Mutating a minibinder against a Herbaspirillum huttiense protein

The target was a Sce7726 family protein from Herbaspirillum huttiense, possibly a single domain of it: MNDVQIREALKRFLHAKSNKPRMLIEELRIHNGNSIADVVGIYSFMHGYEIKGEKDKVSRLQRQSHYYSKTFPAVTLVTTSNHLSWALANLPSCWGLLIAEKNSAADIVFKYARKAGHNRDFSQNLALSMLWKDELTNLAKKYLVPLNQKDSREAIANKLAPILKKRDTAAHLAEIIFERYKSSSTI

The starting design was a 64-residue minibinder: MKKEEWKEYKKGRSILNKFIAFLFDMYSKGIISDEEYDELYEVLDYIFDPLFEFDEDDFDDFID

Predicted starting complex, target first:
Amino acid sequence: MNDVQIREALKRFLHAKSNKPRMLIEELRIHNGNSIADVVGIYSFMHGYEIKGEKDKVSRLQRQSHYYSKTFPAVTLVTTSNHLSWALANLPSCWGLLIAEKNSAADIVFKYARKAGHNRDFSQNLALSMLWKDELTNLAKKYLVPLNQKDSREAIANKLAPILKKRDTAAHLAEIIFERYKSSSTI
Amino acid sequence: MKKEEWKEYKKGRSILNKFIAFLFDMYSKGIISDEEYDELYEVLDYIFDPLFEFDEDDFDDFID
């Protein structure tokens, strides 16, 4: 079972749940474009889903987990049973673990090994860095934060983070990213 | 979120994940079917859902 098969099945699984996402986004650029999130569910907050297929190497996932943990209020690894022991030993305990398996009908089904919890490593500054400058500027205007025309994206994020609660930052990010992709898809 | 609420949340999450781990192990060993797993997981999720309602989406900093 490869990552593409898991990804397609995951999207169906998430849309079938009673608490389904408002939108699923694939290949979301995070960390100033230096990292790519496989699947992001837009709920009240964003939920990052990292996908590892059966034959994928997990050795670099420890470094990748840093950027997911800094960016998303909730994170889940979606993988196969052969990677479960490594994930339990090496990933933050707040990460959810979702295992893809084939049932008797050869359909891909998902079983939780661990439910995602609150991600205390969530970083407002790094999470805000996924926004475009015009998105950051509009958010700063909403909070009456004075801006210079020469302010960088990082400068705007650094001005916003101290005045926002983490909950409010997470909610704004979910709404802004939803509007970004909704607008692209409505053309 | 108050420090006491955070302690109760962590305790509840630990208990829930122990049950989830047991369910997953029973399924993996073939002791329960795919359908039995799904039914039991939904029961666990229903029972524990109120434990997380108060601040599940709140990310206020806490002192451990």
């Amino acid at each position: 079972m490869n990552d593409v098969q898991i990804r397609e099945a995951l999207k169906r699984f998430l849309h079938a749940k009673s608490n389904k996402p408002r939108m699923l986004i694939e290949e979301l650029r995070i960390h100033n474009g230096n990292s790519i999130a496989d699947v992001v569910g837009i709920y009240s907050f964003m939920h990052g889903y990292e996908i590892k297929g059966e034959k994928d190497k997990v050795s670099r996932l420890q470094r990748q987990s840093h950027y997911y943990s800094k960016t998303f209020p909730a994170v889940t690894l979606v993988t196969t049973s052969n990677h479960l022991s490594w994930a339990l030993a090496n990933l933050p305990s707040c990460w959810g673990l979702l295992i893809a398996e084939k049932n008797s009908a050869a359909d891909i089904v998902f079983k939780y090994a661990r439910k995602a919890g609150h991600n205390r490593d969530f970083s407002q500054n790094l999470a805000l860095s996924m926004l475009w400058k015009d998105e950051l500027t509009n958010l700063a205007k909403k909070y009456l934060v004075p801006l210079n025309q020469k302010d960088s994206r990082e400068a705007i994020a650094n001005k916003l983070a101290p005045i926002l609660k983490k909950r409010d930052t997470a909610a704004h990010l979910a709404e802004i990213i939803f509007e970004r992709y909704k607008s692209s898809s409505t053309i | 979120m108050k420090k006491e609420e955070w302690k109760e949340y962590k305790k509840g999450r630990s208990i829930l994940n122990k049950f989830i781990a047991f369910l997953f192990d029973m399924y993996s060993k073939g002791i329960i079917s795919d359908e039995e797993y799904d039914e039991l997981y939904e029961v666990l999720d229903y029972i524990f859902d109120p434990l997380f309602e108060f601040d599940e989406d709140d990310f206020d900093d806490f002192i451990d």

The site combined hydrophobic patches with many basic side chains. The binder's first helix lay along target residues 111 to 118 and set Phe24 against target Leu84, Ile99, Lys111 and Ala113. Its second helix offered aspartates to target Lys111 and Lys115. All structures were modelled, and every statement about binding is a prediction drawn from them, not a measurement. Each round mutated the best design so far, called the reference.

The model said that Tyr9Asn/Phe24Lys, the first round, greatly weakened the interface. Binder Tyr9 had rested on target His118 and hydrogen-bonded to its backbone. The variant could not be placed reliably, but a charged lysine in the largely hydrophobic seat of Phe24 was a plausible cause.

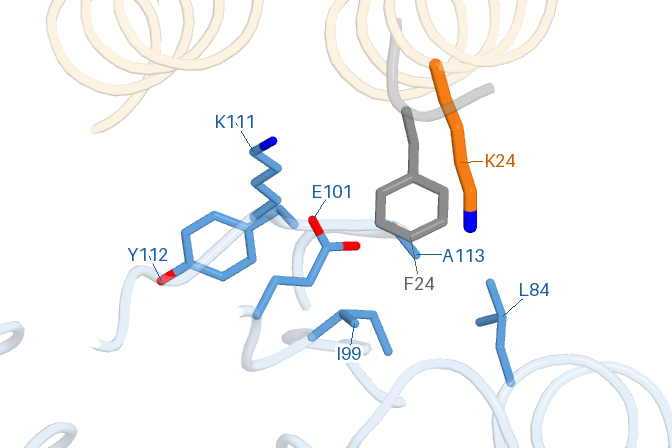
Phe24Lys near target Leu84, Ile99, Lys111 and Ala113, with the old side chain gray, the new one orange and target residues blue. Dashes in these pictures mark polar contacts in a single prediction; some don't hold up in repeat predictions, and the text doesn't count them.

Ile20Ala/Glu56Tyr was predicted to be unfavorable for binding. Binder Ile20 had covered target Tyr112 and Ala113, and Glu56 had touched target His118. Alanine offers less surface and tyrosine replaces a charge with a bulky ring, but the pose was too uncertain to show which mattered.

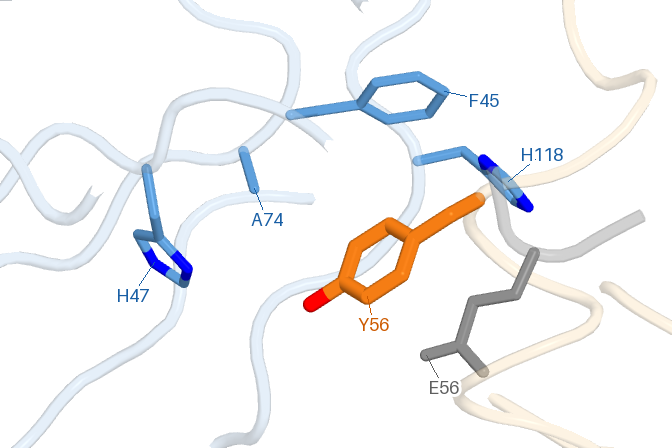
Glu56Tyr, laid onto the earlier pose, near target Phe45, His47, Ala74 and His118.

With Asp34Ser/Asp57Glu, predicted affinity improved greatly, and this became the reference. In the second helix, Ser34 kept its predecessor's backbone hydrogen bond to target Lys111 and replaced the salt bridge with another hydrogen bond. Position 57 went from grazing the target to having no persistent contact. These small changes did not explain the gain, which may have come from an accompanying shift in pose that also took binder Tyr9 off target His118.

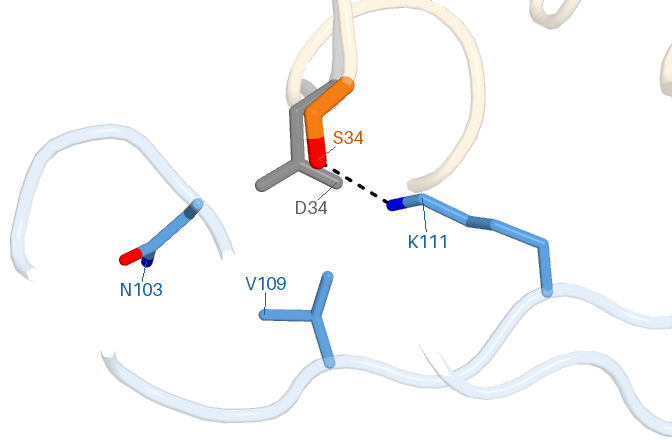
Asp34Ser beside target Asn103, Val109 and Lys111.

Asn17Trp/Asp58Glu seemed, in the model, to diminish affinity. Trp17 kept the hydrogen bond to the target Lys115 backbone and spread over target Ala116 and Gly117, but left Arg114. Binder Ile20 came off target Ala113, and position 58 lost its backbone hydrogen bond to target His118. The larger ring may have disturbed the packing of the first helix.

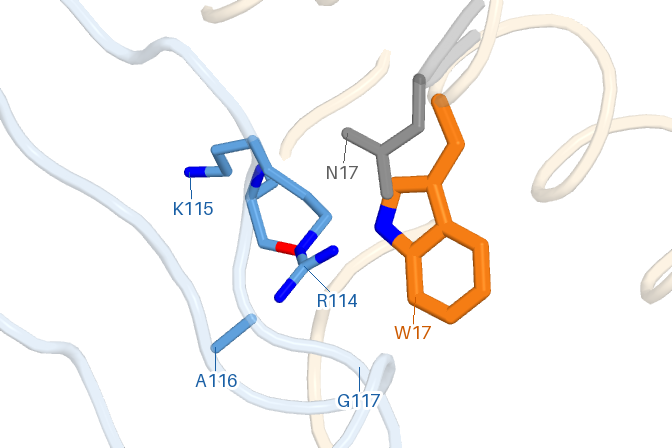
Asn17Trp beside target Arg114, Lys115, Ala116 and Gly117.

Predicted binding after Asp49Glu/Asp58Ser was about the same, so the reference stayed. Glu49 lost the salt bridge that aspartate had made with target Lys115, and Ser58 only brushed target His118. Either those contacts were dispensable, or a new salt bridge from binder Asp64 to target Arg120 compensated.

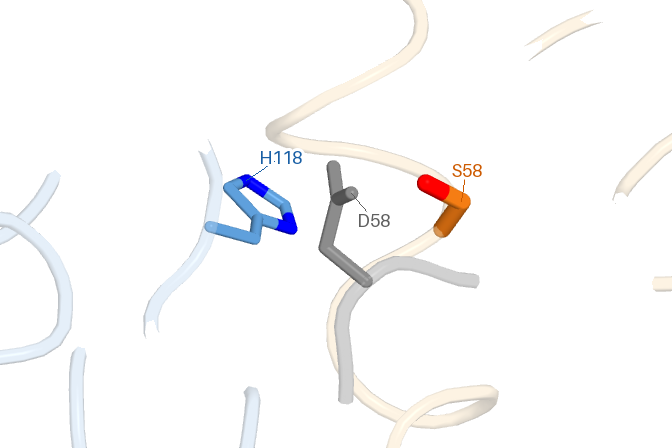
Asp58Ser beside target His118.

The model said that Asp58Asn strengthened the interface, and it was carried forward. Asn58 gave up the aspartate's hold on target His118. Binder Asp55 instead hydrogen-bonded to that residue's backbone and formed a salt bridge with target Arg120. Removing a charge from this acidic stretch may have let it settle differently, although serine had brought no net gain in the previous pair.

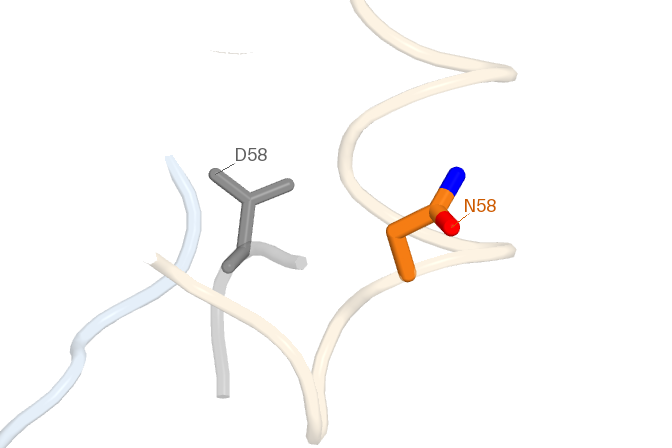
Asp58Asn, with the old binder laid onto the new pose and no target residue close enough to draw.

Glu56Pro was computed to be unfavorable for binding. Near the end of the second helix, Glu56 had hydrogen-bonded to target Ser44 and lain against Phe45 and His118. Proline kept Phe45 and gained a backbone bond to target Arg167, but lost the other two, while binder Asp55 let go of target His118 and Arg120. The position seemed to need a flexible, polar side chain.

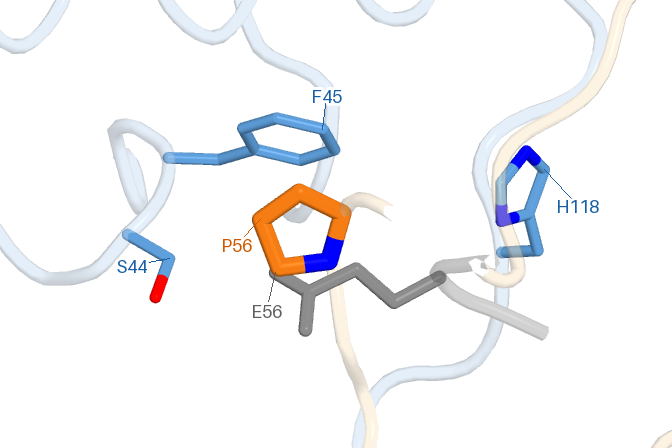
Glu56Pro beside target Ser44, Phe45 and His118.

For Asn17Glu/Pro50Lys, predicted affinity fell below the reference. Asn17 had leaned on target Arg114, but Glu17 found no lasting partner despite the opposite charge nearby, and binder Ile20 left target Tyr112. Position 50 had no steady contact in either form, so any effect there was probably indirect.

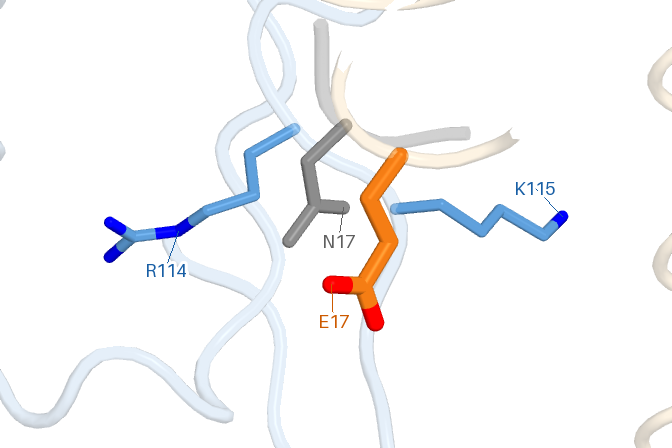
Asn17Glu near target Arg114 and Lys115.

Tyr41Phe/Asp60Glu appeared to reduce predicted affinity. Phe41 stayed on target Tyr112 and added Lys115. In the binder's terminal loop, Glu60 kept the aspartate's contacts with target Lys165 and Lys166 but lost a hydrogen bond to the Arg167 backbone. Binder Asp55 also lost its bonds to target His118 and Arg120, suggesting that the longer side chain unsettled this region.

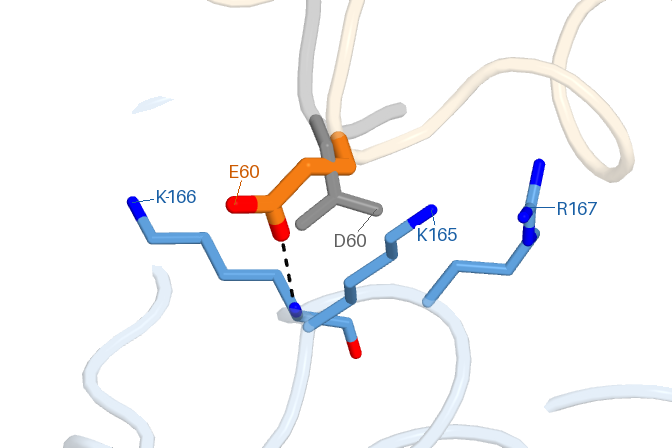
Asp60Glu beside target Lys165, Lys166 and Arg167.

Modelled binding after Phe52Leu/Phe59His was reduced. Leu52 touched target Lys115 as phenylalanine had. In the loop, Phe59 had nestled among target Phe45, Pro73, His118, Phe122, Lys166 and Arg167, whereas His59 kept only Phe45 and His118, hydrogen-bonding to the latter. A smaller, polar ring probably filled this hydrophobic pocket poorly.

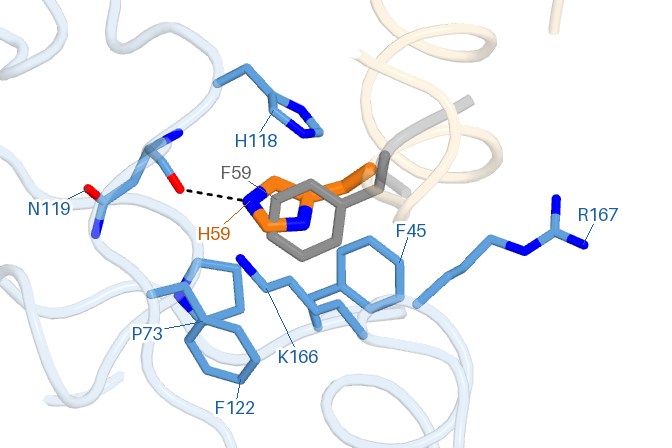
Phe59His among target Phe45, Pro73, His118, Phe122, Lys166 and Arg167.

According to the model, Tyr41Val/Glu57Val weakened the interface. Val41 no longer reached target Tyr112, and Val57 lost the backbone hydrogen bond that Glu57 now made to target Arg167. Valine is short and branches close to the backbone, which suits helices poorly, so either substitution could have contributed.

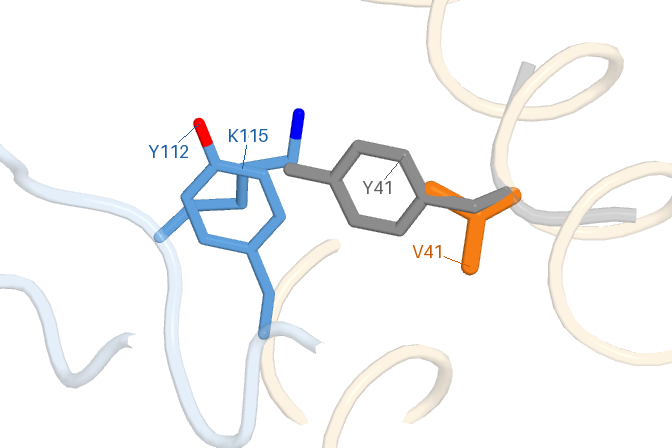
Tyr41Val near target Tyr112 and Lys115.

Ala21Phe/Glu42Asn was predicted to be roughly neutral for binding and was not kept. Ala21 had scarcely met target Ala113, while Phe21 covered both it and target Leu88. Position 42 lost only a faint touch on target Ser18. The contacts did not explain why the extra packing brought no net gain.

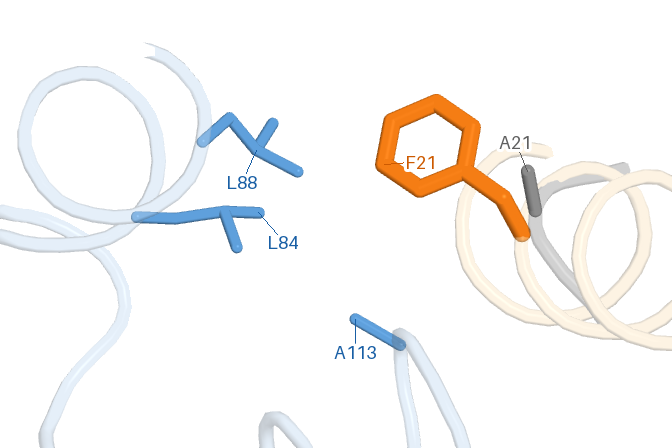
Ala21Phe beside target Leu84, Leu88 and Ala113.

With Ala21Thr/Glu56Ile, computed affinity declined. Thr21 gained a hydrogen bond to the target Ala113 backbone. Ile56, like proline earlier, kept target Phe45 but lost Ser44 and His118, again suggesting that hydrophobic contact could not replace the glutamate's polar reach.

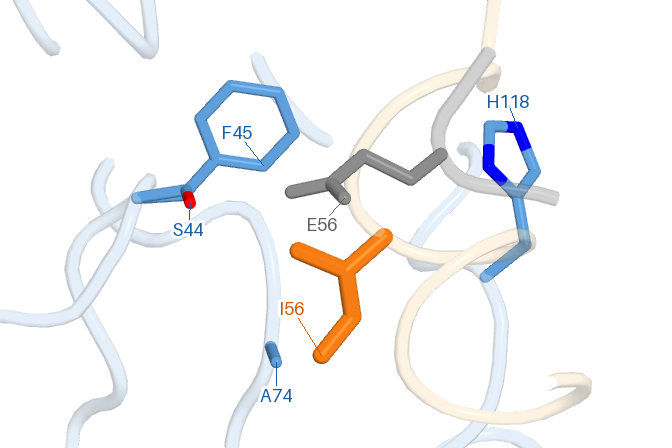
Glu56Ile near target Ser44, Phe45, Ala74 and His118.

Tyr41Leu/Asp60Gly seemed to enhance predicted affinity and became the reference. Leu41 lay against both target Tyr112 and Lys115, as Phe41 had in a pair that fared worse, so those contacts alone were no explanation. Gly60 shed the aspartate's hydrogen bonds to the target, and binder Asp55 lost its salt bridge, but binder Phe59 reached target Ala170 and Glu56 bonded to the target Arg167 backbone. Glycine's flexibility may have helped the loop seat itself, though neither mutation was tested alone.

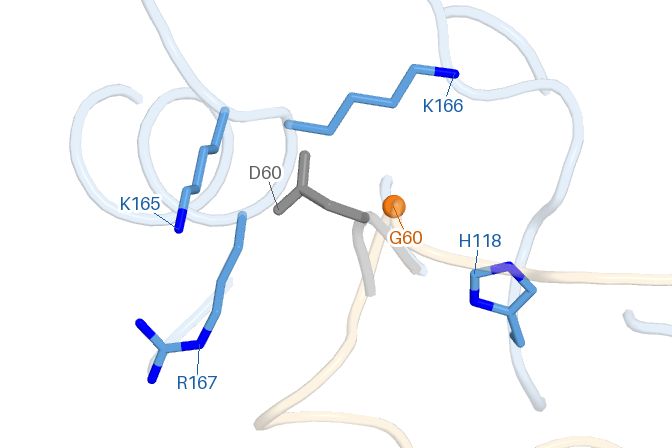
Asp60Gly near target His118, Lys165, Lys166 and Arg167.

Predicted binding after Phe59Glu was sharply reduced. Of the pocket that had held phenylalanine, glutamate touched only target His118. Binder Asp55 also lost that histidine, and Glu56 lost target Ser44. This single mutation supported the inference from His59 that the hydrophobic ring anchored the surrounding segment.

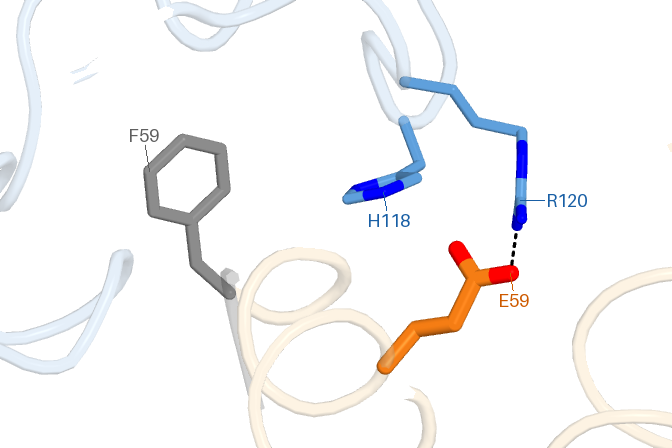
Phe59Glu, with the old binder laid onto the new pose, near target His118 and Arg120.

The best design carried Asp34Ser/Tyr41Leu/Asp57Glu/Asp58Asn/Asp60Gly and was predicted to bind far better than the start, with a confidently modelled interface: MKKEEWKEYKKGRSILNKFIAFLFDMYSKGIISSEEYDELLEVLDYIFDPLFEFDEENFGDFID

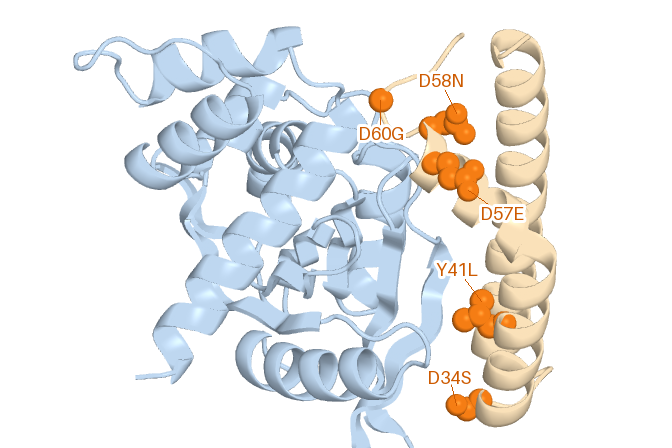
The final complex, with the target pale blue, the binder pale orange and side chains that differ from the start as orange spheres.

For this target, the predictions favored two aromatic anchors on the binder. Phe59 filled the pocket around target Phe45, Pro73 and Phe122. Phe24, supported by Ile20, covered the patch around target Leu84, Ile99 and Ala113, though those positions were only mutated in pairs. Leucine at 41 served to reach target Tyr112 and Lys115.

Polar contacts surrounded these anchors. Binder Ser34 and Asp38 held target Lys111, Asp45 paired with target Lys115, and Tyr27 bonded to target Glu101. Binder Arg13, Tyr37 and Asp55 hydrogen-bonded to the target backbone, and position 56 did best as a glutamate reaching target Ser44.

The predictions argued against polar or charged replacements for the anchors, against proline or bulky hydrophobic residues at 56 and, less firmly, against shrinking position 20 or enlarging 17. Although the site was basic, more negative charge was not always favored: the best design had neutral residues in place of the aspartates at 34, 58 and 60.